# Editing a nanobody against a HicB-like antitoxin

The target is a HicB-like antitoxin domain-containing protein from Bacillota: MKKDCYVYPAIFTYEDDGISVEFPDLPGCLTCADTTEEAIKMAKEALGLHLYGIEEENETLPVASNIRDLSLEKNQIPILIDIEF

The starting nanobody: EVQLLESGGGEVQPGGSLRLSCAASGFTLSDYYMSWYRQAPGKQREWVSTIISKGSTSYAESVKGRFTISRDNAKNTLYLQMSSLRAEDTAVYYCAKSYDDRGYAFSIRTALDYWGQGTLVTVKP

Backbone model:
Amino acid sequence: MKKDCYVYPAIFTYEDDGISVEFPDLPGCLTCADTTEEAIKMAKEALGLHLYGIEEENETLPVASNIRDLSLEKNQIPILIDIEF
Amino acid sequence: EVQLLESGGGEVQPGGSLRLSCAASGFTLSDYYMSWYRQAPGKQREWVSTIISKGSTSYAESVKGRFTISRDNAKNTLYLQMSSLRAEDTAVYYCAKSYDDRGYAFSIRTALDYWGQGTLVTVKP
Repeated sequence: MKKDCYVYPAIFTYEDDGISVEFPDLPGCLTCADTTEEAIKMAKEALGLHLYGIEEENETLPVASNIRDLSLEKNQIPILIDIEF
Repeated sequence: EVQLLESGGGEVQPGGSLRLSCAASGFTLSDYYMSWYRQAPGKQREWVSTIISKGSTSYAESVKGRFTISRDNAKNTLYLQMSSLRAEDTAVYYCAKSYDDRGYAFSIRTALDYWGQGTLVTVKP
């Protein structure tokens, strides 16, 4: 029936001990993992938790940044994360 | 039993510095995402900073460049180093612990497991 689909860029930071993920448009939406595949899965879960929390508080969802406008360090990769409710 | 005990608050002049501490017991602090929040009189509680279990840090825009979150795993203690303090930083500062110790997905928008009782920081006009 009706689907609500949300897409936000996430920044994956690769370190010696794993991968950290944060969302530039969603301060405080975070995860980490040991592999890229796991990090993508966990990023989707974190996104869902964060967006649910925004809607529970009756706040407006932030506008997603354009992935091309992100400032990235050498060890960072941007990945678009989507979630459907 | 989980306990979080904040300390280090006090009065300070604008431009001054303070270091807040949060002593944790009943759990290993480095297994969780740990956060600082603050609440000014008559206002909603506001997220300040988070350190994730792997050690990466994130900050609210209003404190970025002025506040530093850190931890001492040997002492099981979380810190917030505050500098360049302003009148608008006056608030009760709270330490908070996430629910999940497995490095799961985290959001400051969802319920946190445990909160300390807070420590008051007053920046004089």

The site spans a target strand carrying L30, T31 and C32 and a helix carrying A46, L49 and H50, with acidic residues around them. The nanobody's CDR2 loop covers the strand, while CDR3 pairs with the target backbone and reaches along the helix.

All gains and losses in binding, like the structures, come from computation rather than experiment. Each step edits the baseline, the best design so far. Numbering is sequential along each chain, and residues are the nanobody's unless assigned to the target.

## Step 1: Y104H and F106V

Y104 grazes target L30 and T31, while F106 rests on target L30 and shares a backbone hydrogen bond with it. What do histidine and valine do here?

Prediction: The variant ranks lower and has no reliable pose. Losing aromatic bulk may loosen CDR3, but either edit could be responsible.

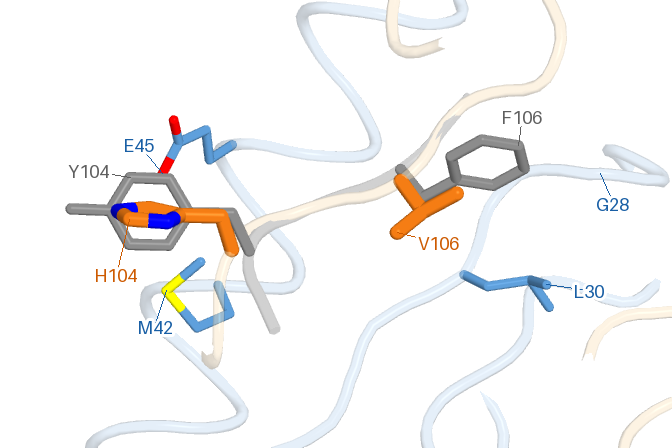
Y104H and F106V near target G28, L30, M42 and E45, with old side chains gray, new ones orange and target residues blue. Dashes in these pictures mark polar contacts in a single prediction; only those that persist from model to model count as bonds in the text.

## Step 2: G103E

G103 only brushes target T31 and C32. How does glutamate fare?

Prediction: The edit is predicted to be tolerated, with no clear gain, so the baseline stays. E103 lies near the like charges of target D34 and E38, apparently at little net cost.

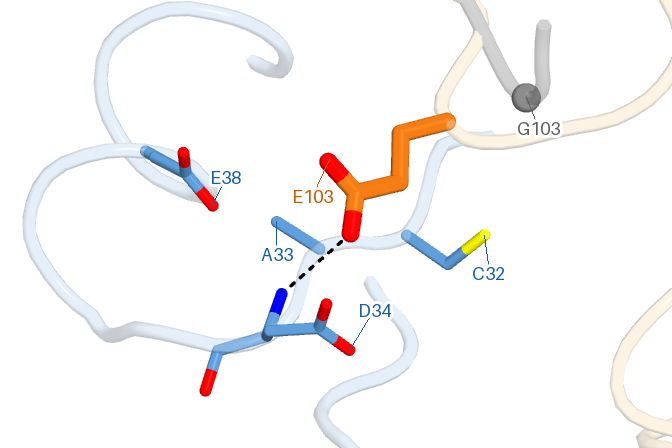
G103E beside target C32, A33, D34 and E38.

## Step 3: S58R

S58 in CDR2 lies against target L30. What follows from a long, positive arginine?

Prediction: Predicted binding is weaker. R58 keeps that contact and forms a salt bridge with target E22, but K54 leaves target C32. Accommodating arginine may disturb the loop.

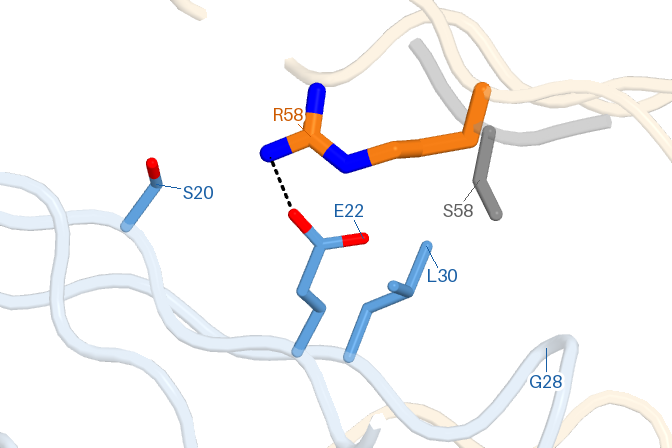
S58R with target S20, E22, G28 and L30.

## Step 4: T50L and A105E

T50 touches target L30, and A105 sits against target E45 and A46. What if they become leucine and glutamate?

Prediction: The pair is expected to hurt badly. No dependable pose emerges. Repulsion from target E45 or crowding at target L30 could each contribute.

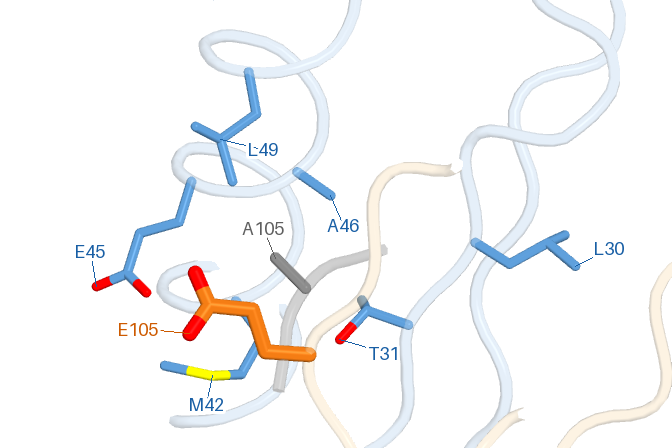
A105E among target M42, E45, A46 and L49.

## Step 5: S58L

S58 neighbors the hydrophobic target L30. How does leucine compare?

Prediction: This design ranks far lower, and its placement is uncertain. Together with S58R, this suggests limited room, whether the side chain is charged or greasy.

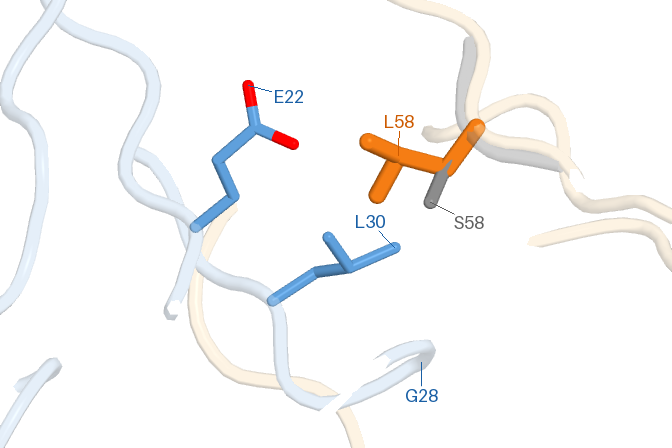
S58L, overlaid on the baseline pose, near target E22, G28 and L30.

## Step 6: K54D and S107R

K54 touches target C32, hydrogen-bonds to the target D17 backbone and pairs with target D34. S107 contacts target L49 and hydrogen-bonds to target H50. What do aspartate and arginine bring?

Prediction: Predicted affinity is much lower, with no trustworthy pose. D54 may repel target D34, and R107 may crowd the helix; their effects cannot be separated.

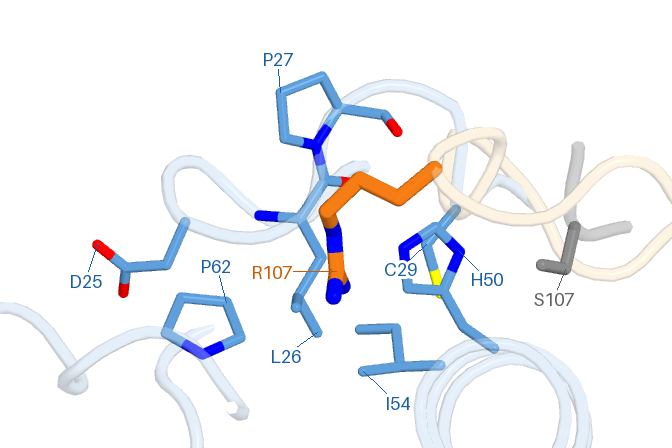
S107R, overlaid on the baseline pose, near target P27, C29, H50 and I54.

## Step 7: T50Y

T50 meets target L30 with a short side chain. What happens with tyrosine?

Prediction: The edit is predicted to be damaging. The pose is unresolved, though the ring is plausibly too large for this spot.

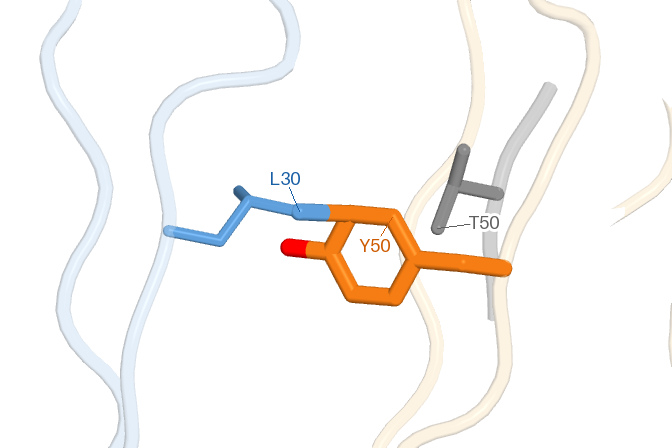
T50Y beside target L30.

## Step 8: F106M

F106 lies against target L30. How does flexible methionine compare with the ring?

Prediction: Methionine ranks lower and yields no reliable pose. Hydrophobicity alone seems insufficient; the rigid ring may support the backbone pairing.

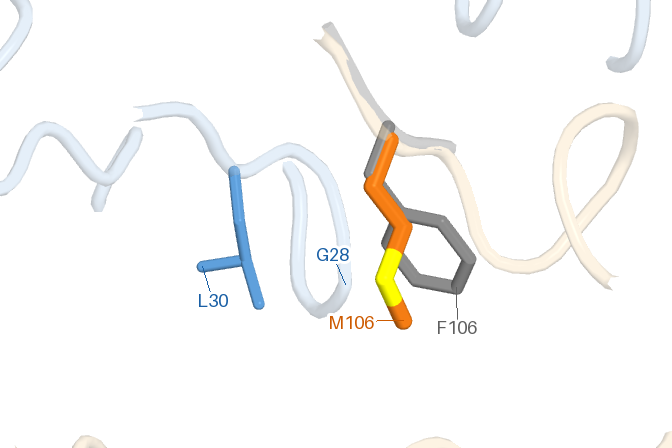
F106M with target G28 and L30.

## Step 9: I52M

I52 in CDR2 contacts target L30 and C32. What does unbranched methionine change?

Prediction: Predicted binding is much stronger, and I52M enters the baseline. M52 keeps both contacts and adds target S20 and T31, probably because its longer, flexible chain spreads across the strands. S58 gains a hydrogen bond to target E22, while K54 and S56 lose theirs to target D17 and S20.

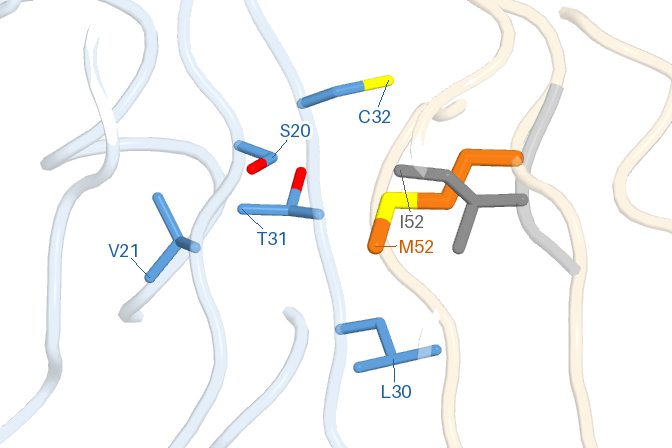
I52M with target S20, L30, T31 and C32.

## Step 10: F106V

F106 pairs its backbone with target L30. What does valine do without an accompanying edit?

Prediction: The variant ranks far lower. The nanobody shifts, V106 pairs with target G28 instead, M52 and K54 leave target C32, and the salt bridge to target D34 breaks. Phenylalanine appears to keep the interface aligned.

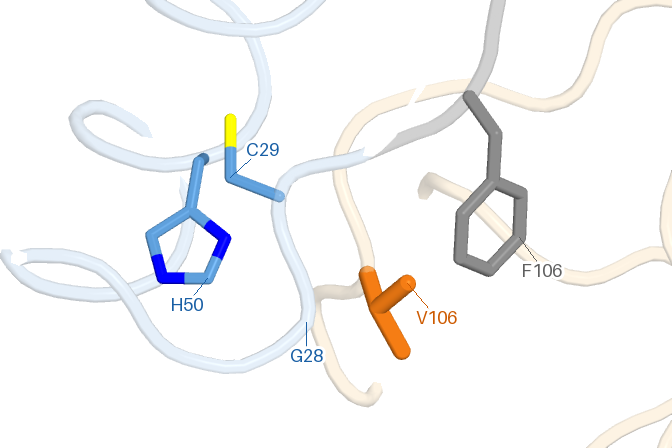
F106V near target G28, C29 and H50, with the baseline overlaid on the new pose.

## Step 11: S107L and R109K

S107 hydrogen-bonds to target H50. R109 lies along target H50, G53 and I54 and forms a salt bridge with target E59. How do leucine and lysine fare?

Prediction: Together they are predicted to be severely damaging. In a shifted pose, L107 touches target H50 and G53 without the hydrogen bond. K109 pairs with target E57 but lacks arginine's packing. Either loss could matter.

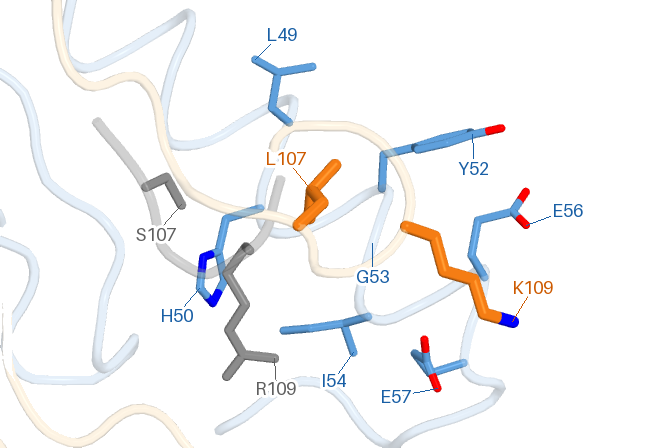
S107L and R109K near target H50, G53, I54 and E57, with the baseline overlaid on the new pose.

## Step 12: S98T and Y99E

Neither S98 nor Y99, early in CDR3, touches the target consistently. What comes of threonine and glutamate?

Prediction: The pair is expected to help, and both edits join the baseline. Neither new residue makes a lasting target contact, so contacts do not explain the gain.

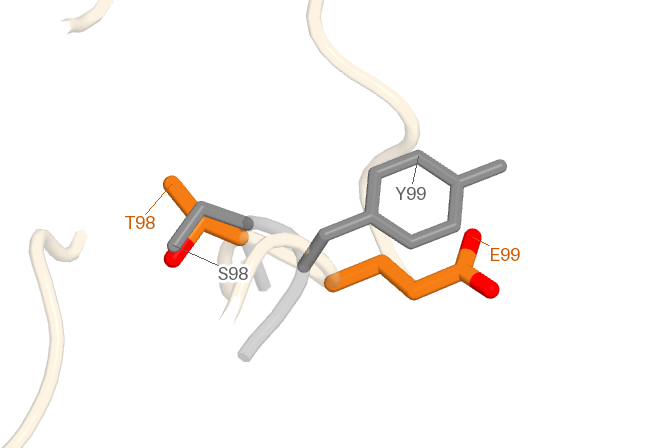
S98T and Y99E, with no target residue near enough to draw.

## Step 13: Y33W and Y104M

Y33 in CDR1 hydrogen-bonds to the target C32 backbone. Y104 touches target C32 and M42, and its backbone bonds to target T31. What if they become tryptophan and methionine?

Prediction: Predicted affinity is far lower. W33 touches target L30, T31 and C32 but loses the hydrogen bond, while M104 keeps only its backbone bond. The wider contact apparently cannot offset one or both losses.

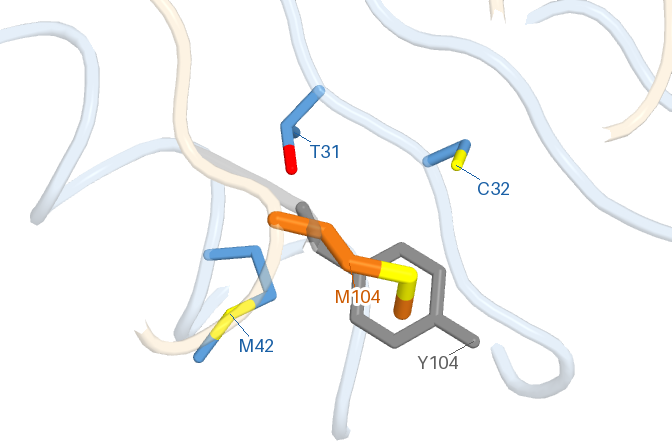
Y104M with target T31, C32 and M42.

## Step 14: R109E

R109 follows the helix and now pairs with target E57 and E59. What does reversing its charge do?

Prediction: Predicted binding is much weaker. E109 has no stable target contact, probably through repulsion. The nanobody shifts, and M52 and K54 lose target C32.

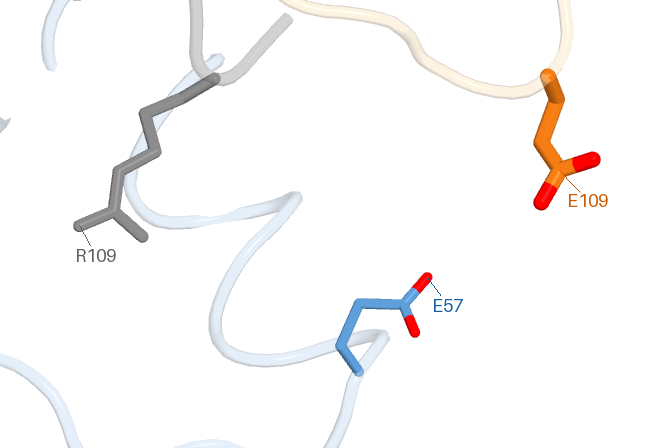
R109E and target E57, with the baseline overlaid on the new pose.

## Step 15: Y104S and A105L

Y104 leans on target C32 and M42, and A105 on target E45 and A46. What happens when the first shrinks and the second grows?

Prediction: The combination ranks far lower. S104 retains just the backbone bond to target T31, while L105 adds target M42. Lost ring packing, crowding at the helix, or both may be responsible.

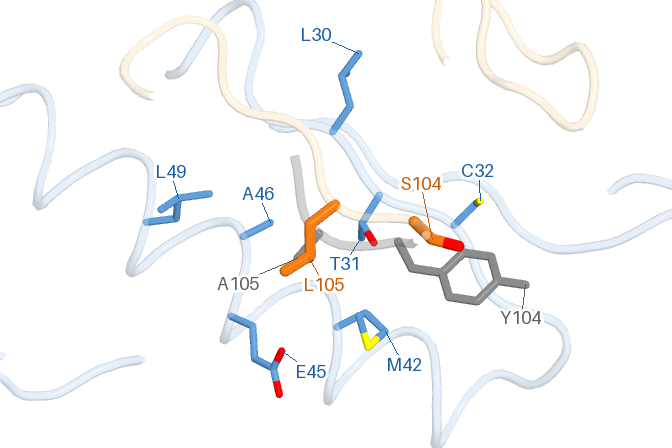
Y104S and A105L with target T31, C32, M42, E45 and A46.

## Step 16: G103D and D113Q

Neither G103 nor D113 holds a persistent target contact in this baseline. How do aspartate and glutamine fare?

Prediction: The pair is predicted to be advantageous, and both edits are kept. D103 sits near the like charge of target E38, Q113 makes no lasting contact, and Y104 loses target M42. These contacts leave the gain unexplained, and neither edit can be credited alone.

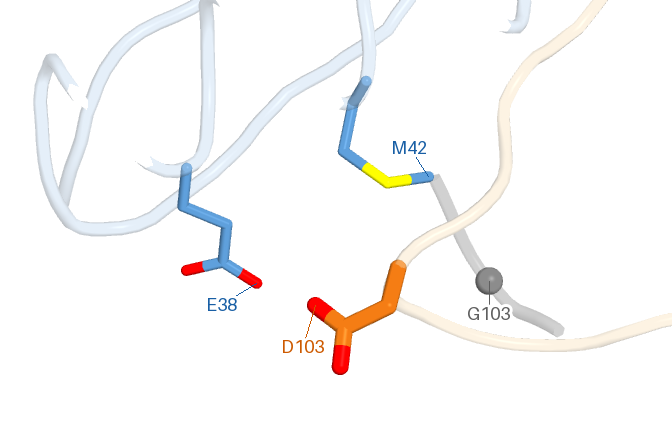
G103D near target E38 and M42.

## The resulting design

The best design carries I52M, S98T, Y99E, G103D and D113Q. It ranks far higher than the start and has a confidently modelled interface.

Its sequence: EVQLLESGGGEVQPGGSLRLSCAASGFTLSDYYMSWYRQAPGKQREWVSTIMSKGSTSYAESVKGRFTISRDNAKNTLYLQMSSLRAEDTAVYYCAKTEDDRDYAFSIRTALQYWGQGTLVTVKP

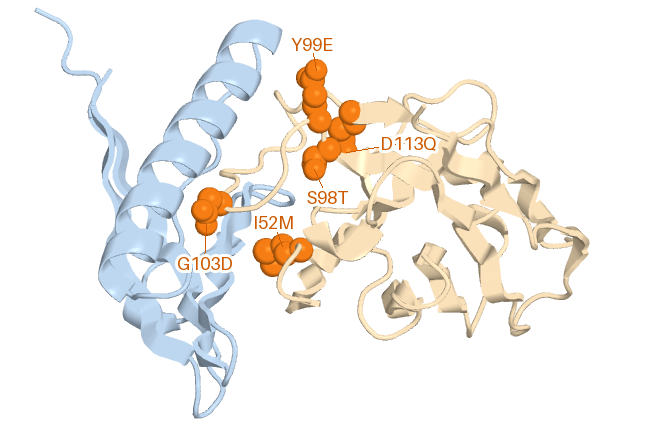
The final complex, with the target pale blue, the nanobody pale orange and the changed side chains as orange spheres.

## What this target wants from a binder

Over the target strands, the predictions favor specific hydrophobic shapes: flexible methionine at nanobody position 52, and phenylalanine at 106, where the backbone pairs with target L30. They prefer small polar residues at 50 and 58.

Along the target helix, they favor R109, which combines packing with salt bridges to target E57 and E59. They also support keeping Y33, Y104, small A105, hydrogen-bonding S107, and K54 opposite target D34, although these are edited only in pairs. The paired edits at 98 and 99 and at 103 and 113 are favored for reasons the contacts do not reveal.

The predictions argue against bulk at 50 or 58, valine or methionine at 106, and negative charge at 109, possibly also at 54 and 105. Acidic residues are tolerated at 103, so charge is best judged position by position.